# Nanobody replacements at the interface with a bacterial monooxygenase

The target is a bacterial monooxygenase: MSLHVVAELRAASGQEDRLRTTLEALIEPSLAEEGAISYQPFVDPNDPRHWVMVEEWTDNDALEAHFRTPHFQHAAKVLEDVLAEPLVVRRLTPA

The starting nanobody, numbered sequentially along its chain, is: EVQLVESGGGLVQTGDSLRLSCAASGSSGFIILMAWFRQAPGKQRELVARVWSDGDINYADFAKVRFTISRDTAKQTVYLQMSSLRPEDTAVYYCAVWDGYDYYWGQGTQVTVSS

The two are predicted to dock like this:
């Protein structure tokens, strides 16, 4: 069964553009991964600091492989500098 | 659920060395980041050092010269070698790990450096 992922991100004050750029740079490389079904950032229209990644992967092994990619590792390191609070990631399965 | 067990804290004198260790168990997956934080009385918790799964390391400015973080991937254990300890290093030291989904925190180990 496919794995659904919701990741919540909140930029520190003044880091909104860096967060946006980092997340946008992840889209194409992540979609090129074998097990990627969808990978899309959303921004809160009322709060440009608040972003949500909505993702779908073929299985948990595909998501684990994603965590090992150079593009994810680079993004994660940048995110540690730009996020106001720890990244929140939820794995979800269809009800 | 990841469980973290810190050890190695204690009371030492200015100039001493101390090695902290933290073993992660109960892992449900890949651990992306292992880190040490500290919290002195009346202060906010602050990063000391972190090590990424690809081996990349970051230190807080106060730790760059005197502290060394290392990771034993086979044991899922992170170490903090602290040298030339000073009274201002007195704090509770916390192990933290990130598995891509959640951050997990240990209970902390007290380090006290006397003058």
């Amino acid at each position: 069964m496919s794995l659904h992922v919701v990741a919540e991100l909140r930029a520190a004050s003044g880091q909104e553009d860096r967060l946006r750029t980092t997340l946008e740079a992840l889209i194409e490389p992540s979609l090129a991964e074998e097990g990627a079904i969808s990978y899309q950032p959303f921004v809160d229209p009322n709060d440009p600091r608040h972003w949500v990644m909505v993702e779908e992967w073929t299985d948990n092994d595909a998501l684990e492989a994603h965590f090992r990619t150079p593009h994810f590792q680079h993004a994660a390191k940048v995110l540690e500098d730009v996020l106001a609070e720890p990244l929140v990631v939820r794995r979800l399965t269809p009800a | 659920e990841v469980q973290l067990v810190e050890s190695g804290g204690g009371l030492v004198q200015t100039g001493d060395s101390l090695r902290l260790s933290c073993a992660a168990s109960g892992s449900s997956g890949f651990i992306i980041l292992m880190a040490w934080f500290r919290q002195a009385p009346g202060k906010q918790r602050e990063l000391v050092a972190r090590v990424w799964s690809d081996g990349d390391i970051n230190y807080a400015d106060f730790a760059k010269v005197r502290f060394t973080i290392s990771r034993d991937t086979a044991k899922q254990t992170v170490y903090l070698q602290m040298s030339s300890l000073r009274p201002e290093d007195t704090a509770v030291y916390y192990c933290a790990v990130w598995d891509g989904y959640d951050y997990y925190w240990g209970q902390g180990t007290q380090v006290t450096v006397s003058s």

All structures and effects on binding described here are computed predictions rather than measurements.

## Binder position 101 and the CDR2 contacts

Relative to the starting nanobody, I32->M + Y101->S is expected to hurt binding. In CDR1, methionine keeps the contacts with target F67 and F72 and adds Q73. In CDR3, serine still touches target F67 and V89 and hydrogen-bonds to R91, but lacks the tyrosine's contact with L63 and its hydrogen bonds to N60 and E64. That shorter reach may contribute to the decline.

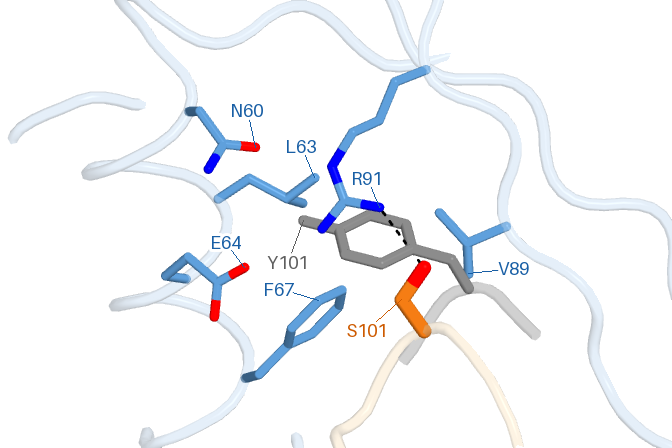
Y101->S beside target N60, L63, E64, F67, V89 and R91, with the old side chain gray, the new one orange and target residues blue. Here and below, any dashes link polar atoms that lie close in one sampled model; the description keeps to bonds found in a majority of the models.

G29->H + R50->H + S53->T is also expected to hurt. In CDR2, R50 forms salt bridges with target E80 and D81, whereas the shorter, largely neutral histidine makes only a hydrogen bond to E80. Threonine loses the serine's hydrogen bond to target Q73, and H29 merely grazes target E64. The weaker polar pairing is a plausible cause.

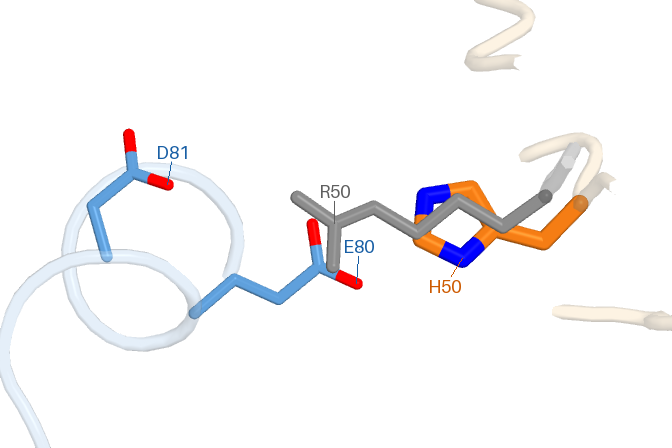
R50->H beside target E80 and D81.

The design D56->E + Y101->P is expected to help and becomes the running best. The longer acid in CDR2 preserves the salt bridge to target K77. Proline stays against target F67, V89 and R91 but gives up N60, L63 and E64. Elsewhere, binder L33 and Y103 settle against target E80, while R50 loses its salt bridge there and F30 and I32 leave target F67. These mixed changes do not clearly explain the gain.

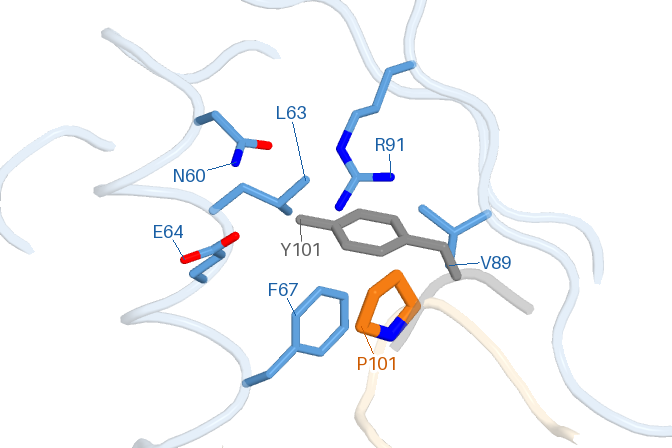
Y101->P with target N60, L63, E64, F67, V89 and R91.

Against this new running best, W52->Y + P101->V is expected to hurt greatly. The complex cannot be modelled reliably, so the new contacts are unknown. Binder W52 had covered target A76, K77 and E80, a stretch of helix that a smaller ring may cover less well, though the valine could also be responsible.

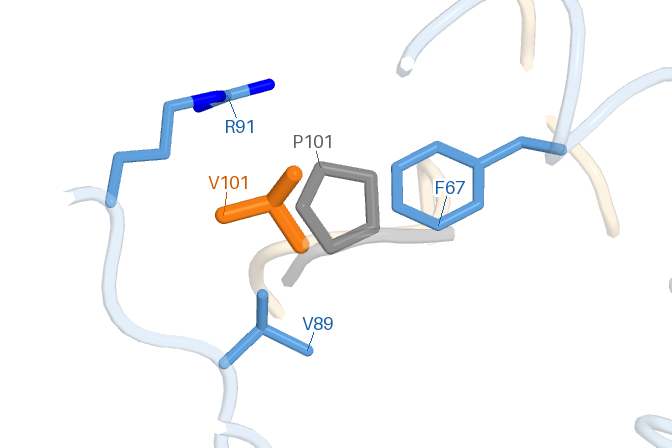
P101->V near target F67, V89 and R91.

L33->I + R50->P + P101->N is likewise expected to hurt severely, and yields no dependable structure. Binder L33 and R50 had both rested against target E80, and P101 against target F67, V89 and R91. Proline cannot reproduce the arginine's salt bridge to target D81 and may distort the nanobody's strand.

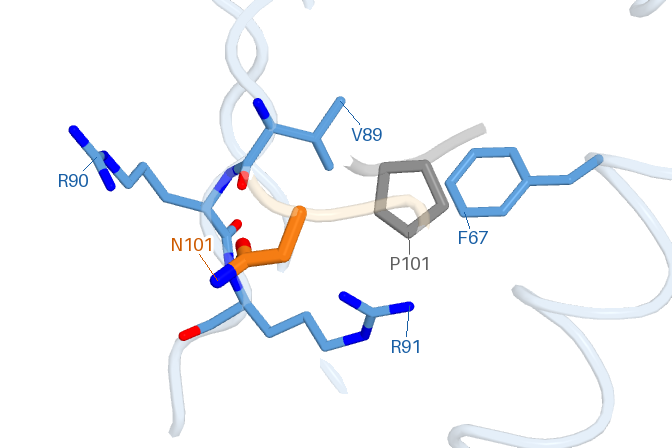
P101->N near target F67, V89, R90 and R91.

With W52->F + E56->I + Y103->K, the design is again expected to hurt badly, and its placement is uncertain. It shrinks the ring over target A76, K77 and E80, removes an acid paired with target K77, and replaces a tyrosine touching target E80 and P86. Their separate costs cannot be resolved.

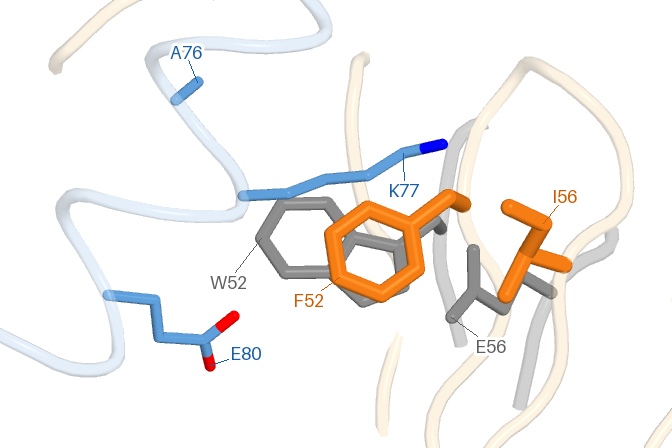
W52->F + E56->I alongside target A76, K77 and E80.

## The target surface around F72 and E80

W98->R + P101->Y + Y103->R is expected to help, and all three CDR3 replacements enter the running best. R98 gives up the tryptophan's contacts with target F72, A76 and L87, and both new arginines form salt bridges with target E80. The restored Y101 sits differently than at the start, lying against target V5, E55, F67, F72, L87 and V89 and hydrogen-bonding to E55. The gain may reflect a division of labor, with the ring covering the hydrophobic patch and the arginines pairing with the acid.

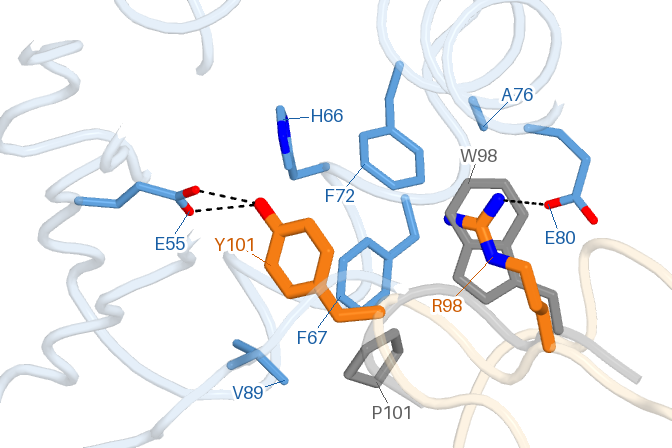
P101->Y + W98->R among target E55, H66, F67, F72, A76, E80 and V89.

Next, W52->V + G100->Y is expected to hurt substantially. Where glycine only brushed target F67 and F72, Y100 lies against both, reaches L87 and V89, and makes a backbone hydrogen bond with V89. However, V52 holds none of the tryptophan's contacts, the nanobody shifts, and binder I32 and L33 lose their contacts too. The added CDR3 packing apparently cannot offset these losses.

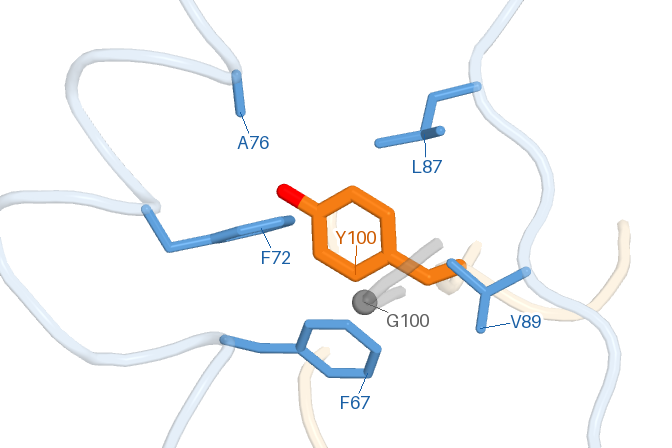
G100->Y beside target F67, F72, A76, L87 and V89.

I32->V + S53->A is expected to leave binding about unchanged and is not carried forward. Valine only skims target F72 and A76, where isoleucine sat against F72 and Q73, and alanine cannot keep the hydrogen bond to target Q73. Neither original interaction appears essential here.

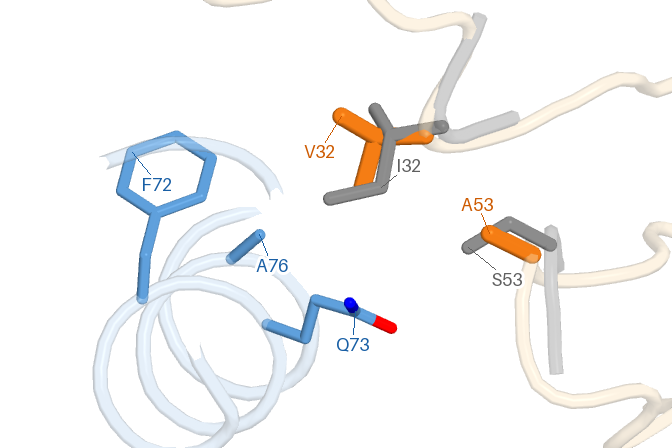
I32->V + S53->A near target F72, Q73 and A76.

## The hydrophobic patch beneath CDR3

The pair F30->Y + Y101->G is expected to hurt considerably. In CDR1, F30 touches target F67, R68 and Q73 and makes a backbone hydrogen bond to E64, but tyrosine retains only R68. Glycine leaves faint contacts with target F67, L87 and V89, and binder S53 loses its hydrogen bond to target Q73. Reduced packing in both loops probably contributes.

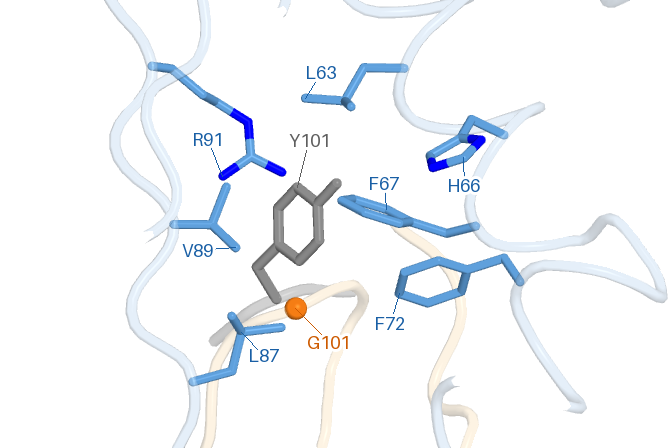
Y101->G with target L63, H66, F67, F72, L87, V89 and R91.

R50->S + Y101->D is expected to hurt heavily as well, and no trustworthy arrangement emerges. Serine cannot form the salt bridge to target D81. If it took the tyrosine's place, aspartate would bring a negative charge among hydrophobic side chains and near target E55, a likely poor match.

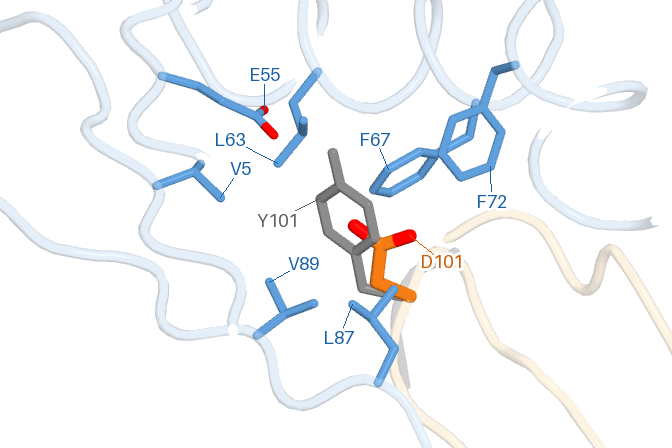
Y101->D near target V5, E55, L63, F67, F72, L87 and V89.

Y101->N + R103->K is expected to hurt. Lysine preserves the salt bridge to target E80. Asparagine still touches target F67, F72, L87 and V89 but no longer reaches V5 or E55. The contacts thus point toward position 101, although a cost from the lysine is not excluded.

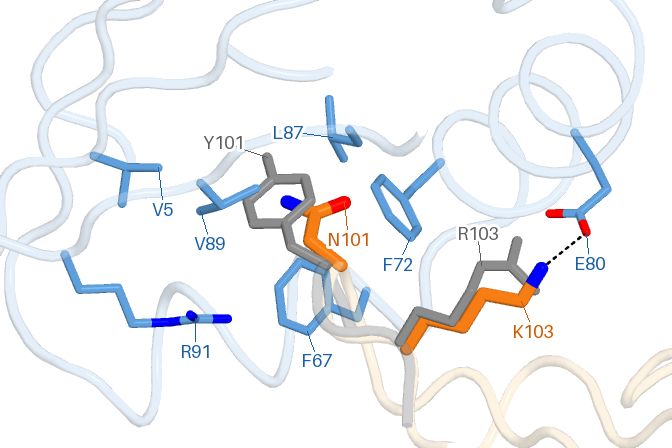
Y101->N + R103->K among target V5, F67, F72, E80, L87, V89 and R91.

Y101->N + D102->R is expected to hurt much more. Asparagine now retains only target F67 and V89, and the salt bridge from binder D102 to target R91 gives way to two positive charges side by side. Since the previous design shares the asparagine, this repulsion probably accounts for the extra loss.

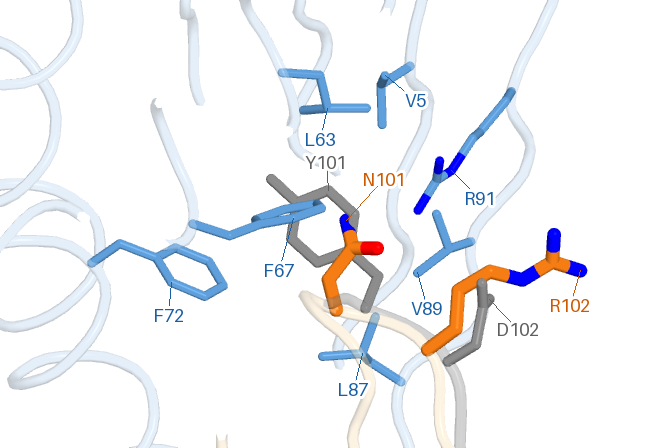
Y101->N + D102->R among target V5, L63, F67, F72, L87, V89 and R91.

## CDR1, CDR2 and the target helices

The design F30->Y + D54->H is expected to hurt sharply and gives no reliable model of the complex. Histidine removes an acid that pairs with target K77. Tyrosine adds a hydroxyl to the ring that lay against target F67, R68 and Q73, and either replacement could be disruptive.

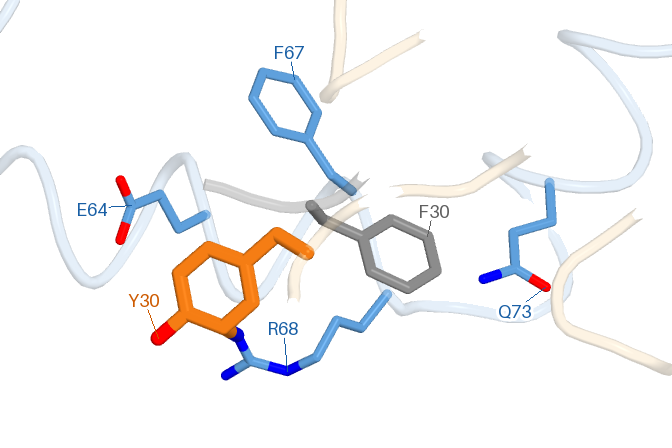
F30->Y near target E64, F67, R68 and Q73.

F30->R + S53->R is also expected to hurt greatly. R30 gains a salt bridge to target E64 but leaves F67, R68 and Q73. R53 scarcely meets target Q73, losing the serine's hydrogen bond, and binder I32 comes away from target F72 and Q73. One new charge pair seems a poor substitute for this packing.

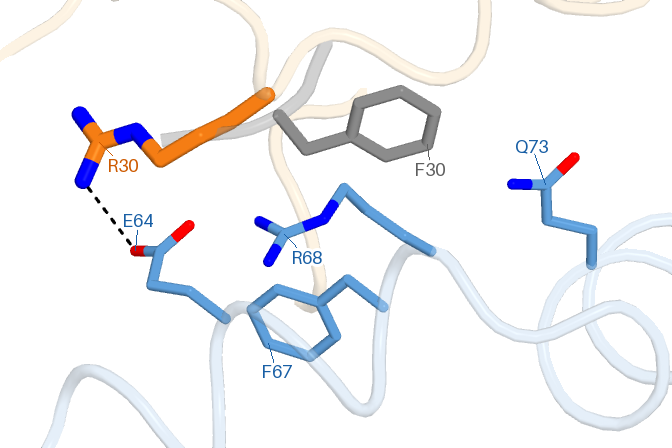
F30->R beside target E64, F67, R68 and Q73.

S53->A + D99->E is expected to help, and both replacements join the running best. Alanine trades the hydrogen bond to target Q73 for a glancing contact, and neither acid at CDR3 position 99 touches the target consistently. The contacts do not explain the improvement. Because the alanine was earlier paired with I32->V, neither replacement can be credited alone.

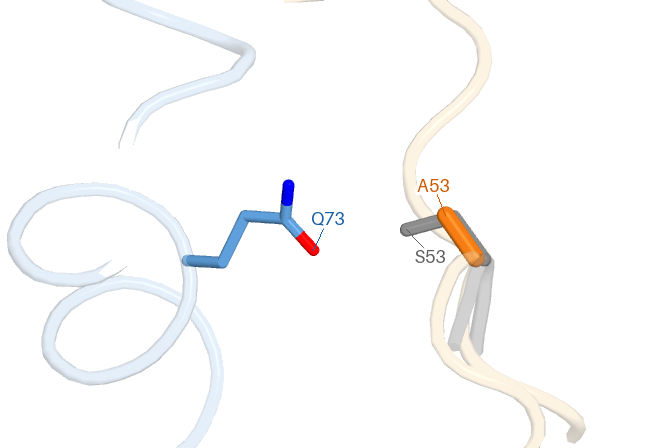
S53->A beside target Q73.

From there, G29->H + F30->Q + R98->W is expected to hurt markedly. H29 gains contacts with target E64 and F67, including a hydrogen bond to E64. Q30 keeps most of the phenylalanine's contacts and hydrogen-bonds to target R68, but loses Q73. W98 meets target E80 with a hydrogen bond in place of the salt bridge, while binder I32 leaves target Q73 and L33 leaves E80. The added hydrogen bonds apparently do not repay these losses.

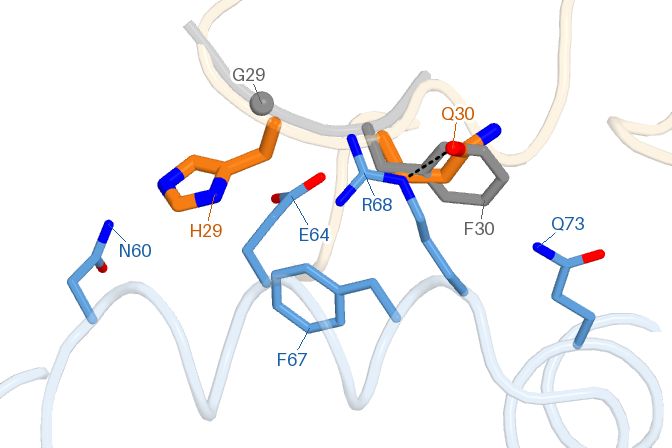
F30->Q + G29->H among target N60, E64, F67, R68 and Q73.

I32->N + R50->Y is expected to hurt, and the nanobody docks differently. N32 lies against target T21 and A25 and hydrogen-bonds to the T21 backbone, while Y50 rests on target P29. Losing both the isoleucine's contacts with target F72 and Q73 and the arginine's salt bridge to D81 may make the earlier site less favorable.

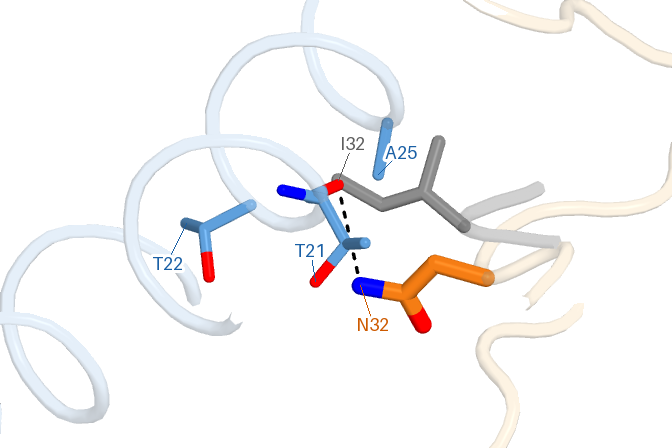
I32->N near target T21, T22 and A25, with the old binder overlaid on the new pose.

## The interface as a whole

The best design overall carries S53->A + D56->E + W98->R + D99->E + Y103->R. Its interface is modelled with confidence, and it is predicted to bind far better than the starting nanobody.

Its sequence is: EVQLVESGGGLVQTGDSLRLSCAASGSSGFIILMAWFRQAPGKQRELVARVWADGEINYADFAKVRFTISRDTAKQTVYLQMSSLRPEDTAVYYCAVREGYDRYWGQGTQVTVSS

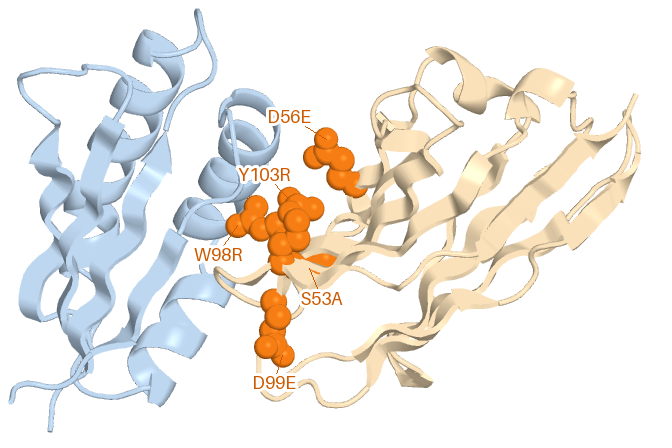
The final complex, with the target pale blue, the binder pale orange and side chains that differ from the start as orange spheres.

The predictions favor hydrophobic packing flanked by complementary charges, although every design combines replacements, so individual preferences are inferred. Binder Y101 covers the patch of target V5, F67, F72, L87 and V89 and hydrogen-bonds to E55. Proline also serves at this position in an earlier context, so tyrosine is not the only option. Along the target helices, the favored binder side chains are phenylalanine at 30, tryptophan at 52 and aliphatic ones at 32 and 33.

The favored charges are binder arginines at 98 and 103 for target E80 and at 50 for target D81, with binder acids at 54 and 56 for target K77 and at 102 for target R91. The predictions argue against shrinking binder W52, replacing F30 or R50, putting glycine or a small polar residue at 101, and placing a positive charge opposite target R91.